Sequence changes in a helical minibinder against a TetR/AcrR family ligand-binding domain

A binder at this site must cover a largely helical surface on which leucine, valine and methionine lie close to acidic and basic side chains. The chemical problem is to bury the nonpolar groups while leaving the charges with partners or access to water. The target is the C-terminal ligand-binding domain of a TetR/AcrR family transcriptional regulator from Amycolatopsis, and the binder is a 63-residue miniprotein with two helices. All structures and rankings here come from prediction, and no affinity has been measured.

Target sequence: MGRATVYRHWPRSDQLLLDVMAGADLPLFKDPEAPVRRWLHRQLRQLADELMAPAVAGLSLTLMQSAIWDPEIARRRDESNKAIGERLEAAIRFAVAGGELTIEVDPANLTAMLVGPIVYRTAMQREAASDDMIARLVDGVGTWR

Starting binder sequence: HSSSSEEAAKKLKEEFEKTVKQLEKEYEEALESGEGDEEELLEKYKRELKAVYRVYASWLNPQ

A model of the two together, with the target as the first chain:
Amino acid sequence: MGRATVYRHWPRSDQLLLDVMAGADLPLFKDPEAPVRRWLHRQLRQLADELMAPAVAGLSLTLMQSAIWDPEIARRRDESNKAIGERLEAAIRFAVAGGELTIEVDPANLTAMLVGPIVYRTAMQREAASDDMIARLVDGVGTWR
Amino acid sequence: HSSSSEEAAKKLKEEFEKTVKQLEKEYEEALESGEGDEEELLEKYKRELKAVYRVYASWLNPQ
């Protein structure tokens, strides 16, 4: 830490982290809102923007690398992926039940189809995911009304 | 072996803490440079801390 600058105008970074942790937002893809098409776009936009931060991409990739070699980290990866898949499927079912969507993909593929391209564009290519790219990913789920 | 679930949680926490320290360093360096609006720098730092915590939390408690 920089010595004098740290204490001038702001709380210490460990106190700021505690405040952030205490006020943590909902996980991505939770509690879908109609119109789900727009809500899903916003969720993917948030994911893409967050992954452009080097610290976010760096932690994500480091944990994915660790999960290759450490079975207990792999188990947590699998649980995290399962939770993400369940939230996405629940959101898509909410859109279908509301008459907004006719699904045209296997729900088991939703995470890979929606999240995979964003992770590749941002974390691996280090390029922003455009709104057009995100819109085409969302449109690929099926026929939206 | 010791509890491998506890070892994994410890490794996750260590990687999270390293990442937070890196973010803190980048924020401090940006402030020291004198470039940019300090309010915008703080909001960027808060936003990135939140995003880093979200990654960590998703692996620790996937729910």

Each candidate is made from, and compared with, the best design so far, called the parent sequence. Target residues are always marked as such; all other residues, and all mutations, belong to the binder.

(1) The first candidate is L42E/V52A, both in the second helix. L42 grazes target L16, while V52 packs against target A55 and V56. Predicted binding is improved, and this becomes the parent sequence. E42 has no stable contact, and A52 only brushes target V56 and L59, but A51 now packs on target V56 and R54 on target L28. A smaller residue at 52 may let the helix settle closer, although the two mutations cannot be separated.

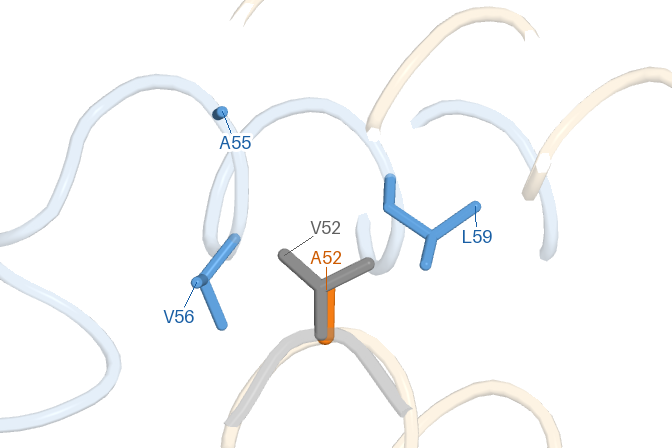
V52A beside target A55, V56 and L59, with the old side chain gray, the new one orange and target residues blue. Here and below, any dashes link polar atoms that lie close in one sampled model; the discussion ignores those that don't recur across predictions.

(2) A9Q/E28M alters the first helix, where A9 lightly touches target R76 and E28 has no persistent partner. Computed binding is essentially unchanged, so the parent sequence stays. Q9 is as marginal a contact as the alanine, and M28 also finds no partner, which probably explains the indifference.

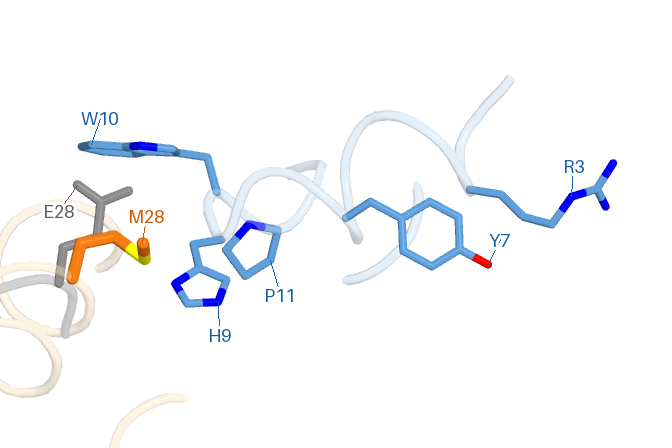
E28M with target Y7, H9 and W10.

(3) A9E/A51G combines another replacement near target R76 with a mutation of A51, which rests on target E50 and V56. The candidate scores below the parent sequence in the prediction. E9 forms a salt bridge with target R76, but G51 scarcely reaches the alanine's partners. Glycine removes a packed methyl group and is a poor helix former, costs that may outweigh the new ion pair.

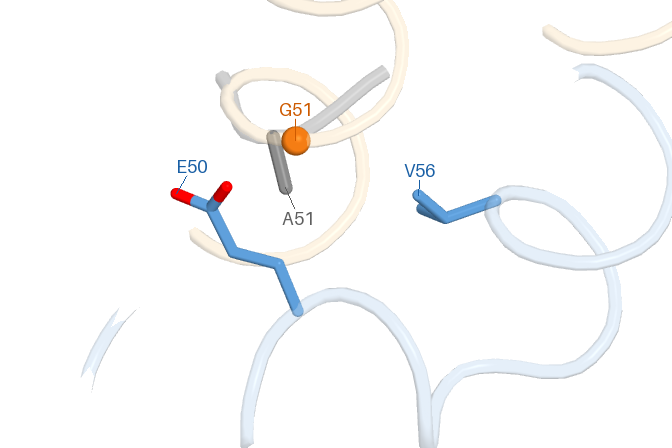
A51G with target E50 and V56.

(4) In A9W/L23V, the replaced residues are the alanine at the edge of target R76 and a first-helix leucine lying against target A55. Computed binding goes down. W9 makes no lasting contact, V23 hardly reaches target A55, and S5 loses its hydrogen bonds to target R76. Either the shorter side chain at 23 or the disturbance near the N-terminus could be responsible.

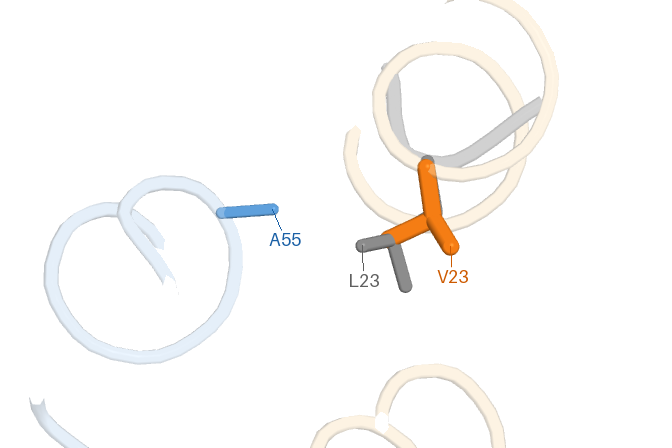
L23V with target A55.

(5) E26N/Y53K changes a first-helix glutamate with no steady contact and a second-helix tyrosine that covers target M21 and A24. The pair is expected to reduce affinity. N26 remains unengaged, K53 lies against target V20 instead, and the binder shifts on the target. Replacing an aromatic ring with a flexible, charged chain on a nonpolar patch is the more plausible cause.

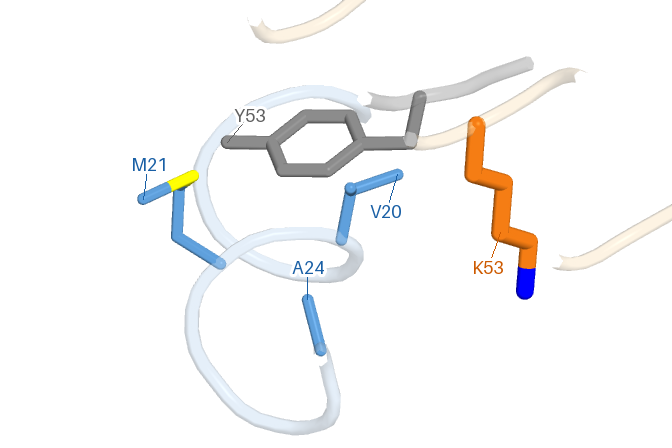
Y53K with target V20, M21 and A24.

(6) A8E/K11E acts early in the first helix, where A8 contacts target E72 and K11 contacts target I73. This candidate underperforms in silico. E8 gains a salt bridge with target R76 and E11 a hydrogen bond with target S66, yet they also approach target E72 and D70, respectively. Repulsion between carboxylates probably outweighs the new polar contacts.

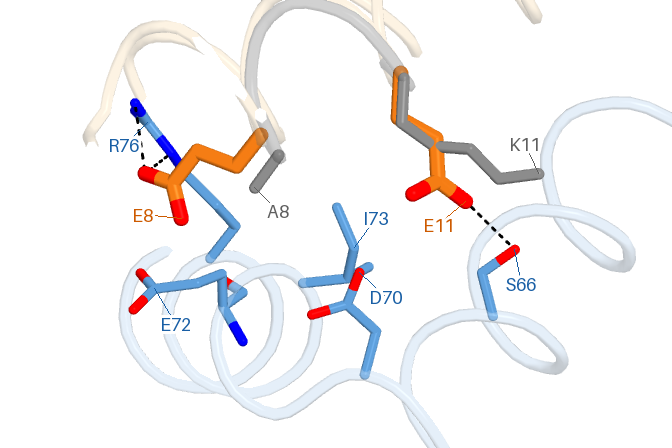
A8E/K11E with target S66, D70, E72, I73 and R76.

(7) L31I/A51L replaces a first-helix leucine that skims target G2 and the alanine seated on target E50 and V56. Predicted binding is greatly reduced. I31 has no stable partner. L51 keeps the alanine's neighbors, but Y53 loses target A24, R54 loses target L28 and T19 loses target L59. The leucine may be too bulky here, wedging the surrounding interface apart.

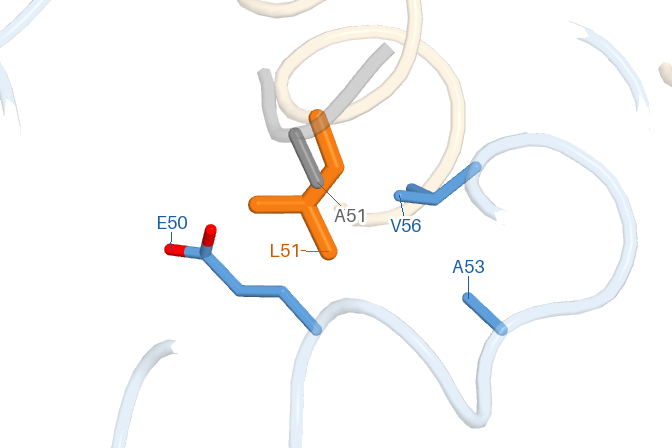
A51L with target E50, A53 and V56.

(8) S3N/S58V pairs a mutation in the N-terminal loop, where S3 has no regular contact, with one in the second helix, where S58 makes a backbone hydrogen bond with target S80. Computed binding goes down sharply. N3 stays free of the target, whereas V58 loses the hydrogen bond and barely meets target S80. A β-branched side chain may obstruct the close approach that this bond requires.

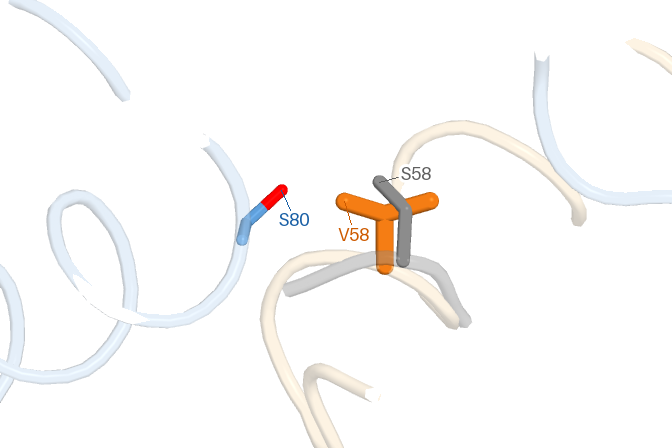
S58V with target S80.

(9) E24R/A52K substitutes two lightly engaged residues, E24 beside target S13 and A52 beside target V56 and L59. The candidate scores far below the parent sequence, and no binding mode is predicted with confidence. New contacts therefore cannot be assigned. A reasonable suspicion is that lysine at 52 forces a long, charged chain into a tight hydrophobic space.

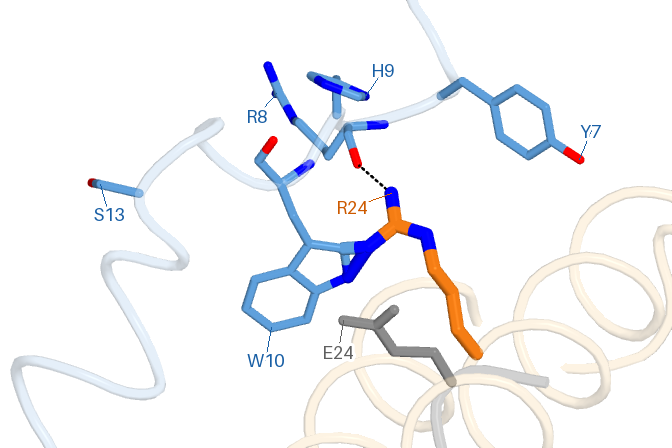
E24R with target Y7, W10 and S13.

(10) T19A/E28K concerns the first helix, in which T19 packs on target A55 and L59 and E28 lacks a steady partner. Predicted binding is about the same, and neither mutation is kept. A19 retains target L59, and K28 reaches target Y7. The threonine's extra atoms appear dispensable, unless the lysine contact compensates for them.

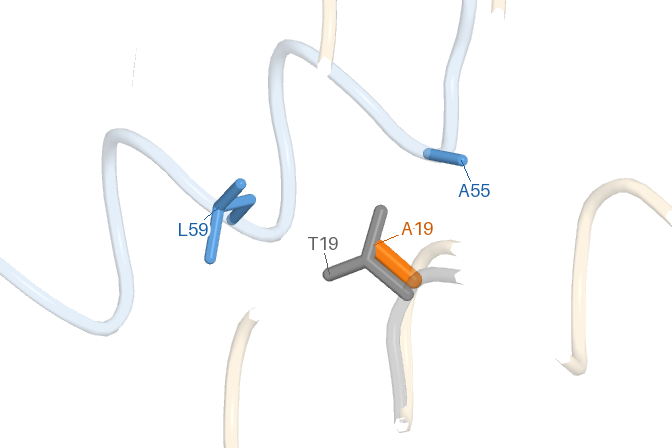
T19A with target A55 and L59.

(11) A9D/L60R changes residues on both helices near target R76, which A9 grazes and with which L60 forms a backbone hydrogen bond. The combination is expected to enhance affinity, and it becomes the parent sequence. D9 makes a salt bridge with target R76, W59 now packs on that arginine, and L12 gains target I73. R60 puts a like charge near target R76, so its own contacts offer no explanation. The ion pair is the likelier benefit, but it is not isolated, and the similar bridge from E9 occurred in a candidate that ranked lower with A51G.

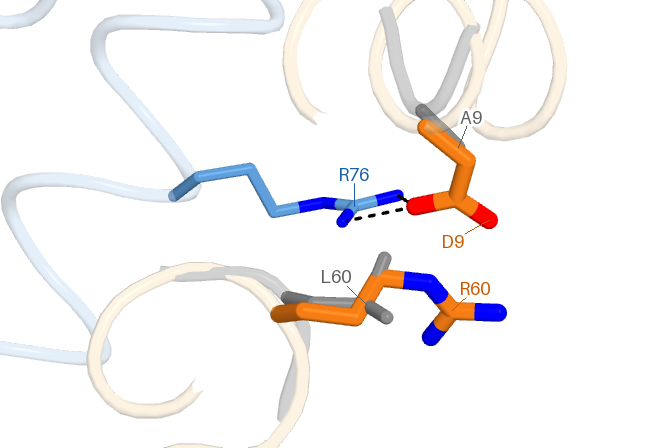
A9D/L60R with target R76.

(12) A51G/W59F removes the methyl group facing target E50 and V56 and replaces the second-helix tryptophan that lies among target L63, M64, A67, I73, R76 and R77. Predicted binding is reduced. G51 again makes only faint contact. F59 keeps much of the packing and gains a backbone hydrogen bond with target R76, but loses target A67. Both side chains probably fill their spaces less completely; since glycine also appears in candidate 3, the phenylalanine's share is uncertain.

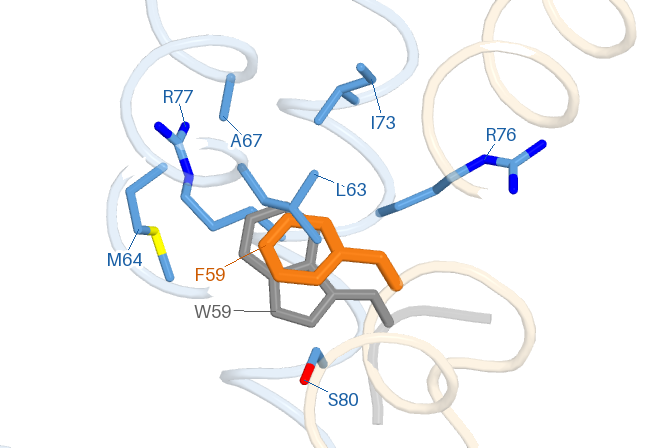
W59F with target L63, M64, A67, I73, R76 and R77.

(13) K50Y/V55N lies in the middle of the second helix, where K50 brushes target V20 and D25 and V55 packs against target L59. In silico, the candidate underperforms by a wide margin. The binder adopts a different pose, with Y50 on target G23, A24 and V56 and hydrogen-bonded to target E50, while N55 has no stable contact. A polar amide is a poor partner for leucine, though the tyrosine may also drive the displacement.

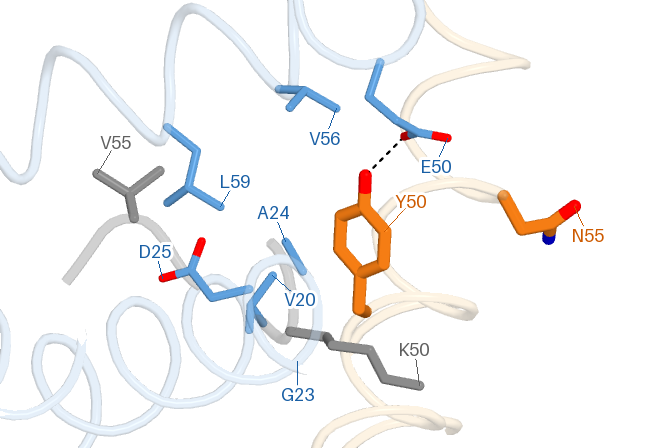
K50Y/V55N with target G23, A24, E50, V56 and L59.

(14) K11V/S58A revisits the lysine on target I73 and the serine whose backbone bonds with target S80. The candidate scores level with the parent sequence in the prediction and is not retained. V11 and A58 preserve these respective contacts. Position 11 apparently needs no positive charge, and position 58 no hydroxyl, consistent with shape being the difficulty for V58.

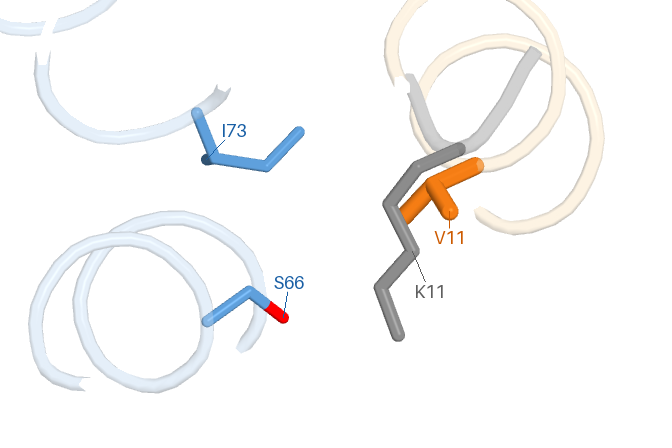
K11V with target S66 and I73.

(15) T19A/E24K alters the threonine on target A55 and L59 together with the glutamate bordering target S13. Computed binding hardly moves, leaving the parent sequence in place. A19 again holds target L59, and K24 forms a salt bridge with target D14, perhaps too exposed to add much. This tolerance of a positive charge at 24 points toward A52K as the main problem in candidate 9.

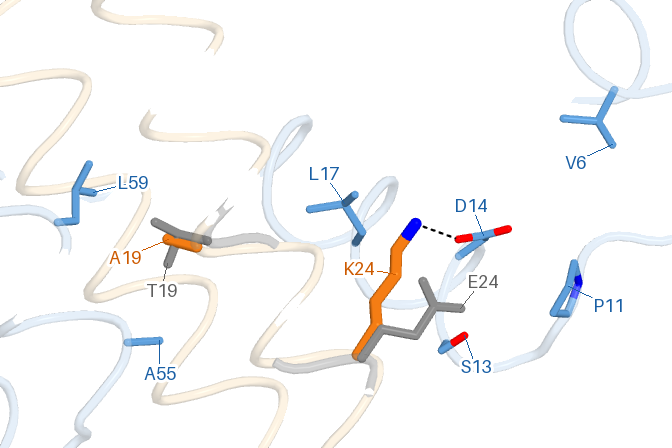
T19A/E24K with target S13, D14, A55 and L59.

(16) F16L/A51F replaces a first-helix phenylalanine in light contact with target L17 and L59, and the alanine on target E50 and V56. The modelled affinity falls. L16 packs on target L17 and F51 keeps the alanine's partners, but R54 loses target L28, as it does with leucine at 51. Crowding is again plausible, although F16L may contribute.

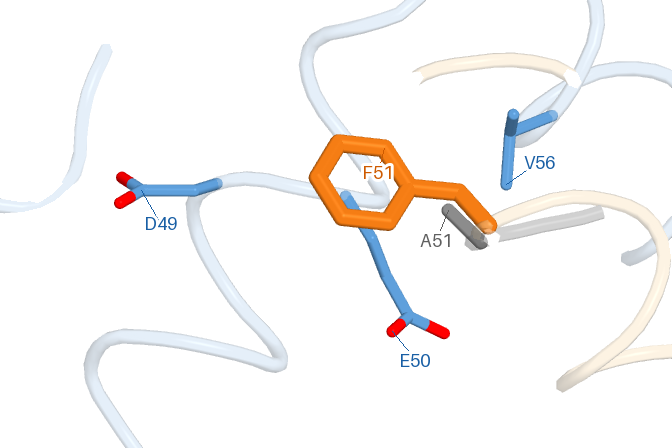
A51F with target D49, E50 and V56.

(17) K46D/Y56F changes two second-helix residues, K46 lying along target L16 and Y56 just touching target L59. Predicted binding is lower than for the parent sequence. D46 makes no steady contact, F56 keeps the tyrosine's faint one, and V20 loses target L17. Aspartate lacks the methylene chain with which lysine covers a leucine, which may explain the decline, though the missing tyrosine hydroxyl could also matter.

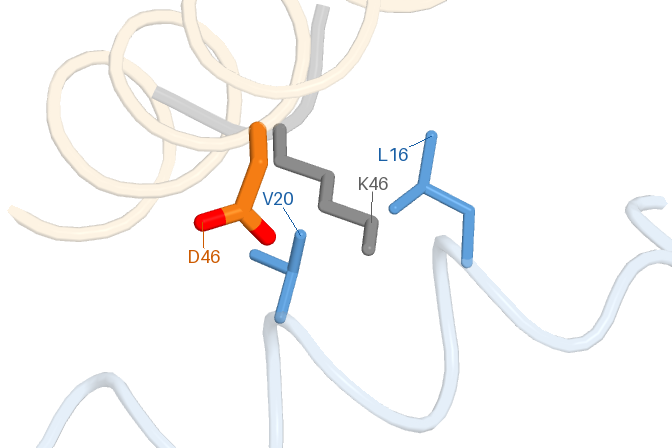
K46D with target L16 and V20.

The best design overall is candidate 11, which carries A9D/L42E/V52A/L60R. It is predicted to bind better than the starting design, with a confidently modelled interface.

Final binder sequence: HSSSSEEADKKLKEEFEKTVKQLEKEYEEALESGEGDEEELEEKYKRELKAAYRVYASWRNPQ

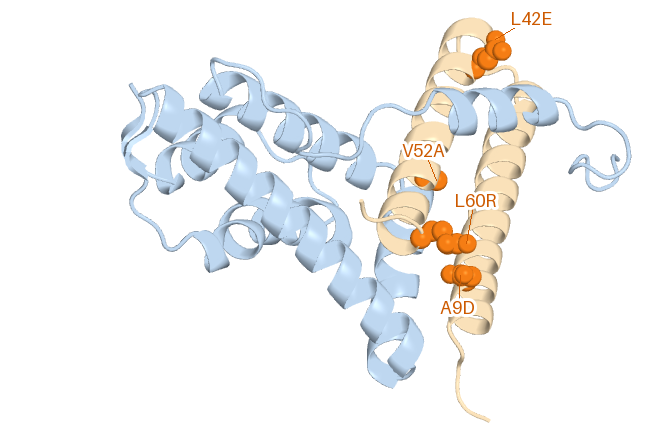
The final complex, with the target pale blue, the binder pale orange and side chains that differ from the start as orange spheres.

The predictions favor a closely fitted, mostly nonpolar interface, with the caveat that every mutation is tested in a pair. The second helix carries much of it: a large aromatic W59 against target L63, M64, A67 and I73, an aromatic Y53 on target M21, and a hydrophobic V55 on target L59. Long aliphatic chains suit position 46, over target L16, and position 23 of the first helix, over target A55. Small side chains are favored where the helices of the two proteins approach closely, namely alanine at 51 and 52 and serine or alanine at 58.

Among polar contacts, the preferred design pairs D9 with target R76 and R54 with target E50, and retains hydrogen bonds from S5 to target R76 and from the P62 backbone to target R87. Positions 19 and 28 tolerate change, as does 11 with valine and 24 with lysine. The predictions argue against glycine or bulky residues at 51, lysine at 52 or 53, asparagine at 55, valine at 58, and adding acidic residues together at 8 and 11, beside target E72 and D70.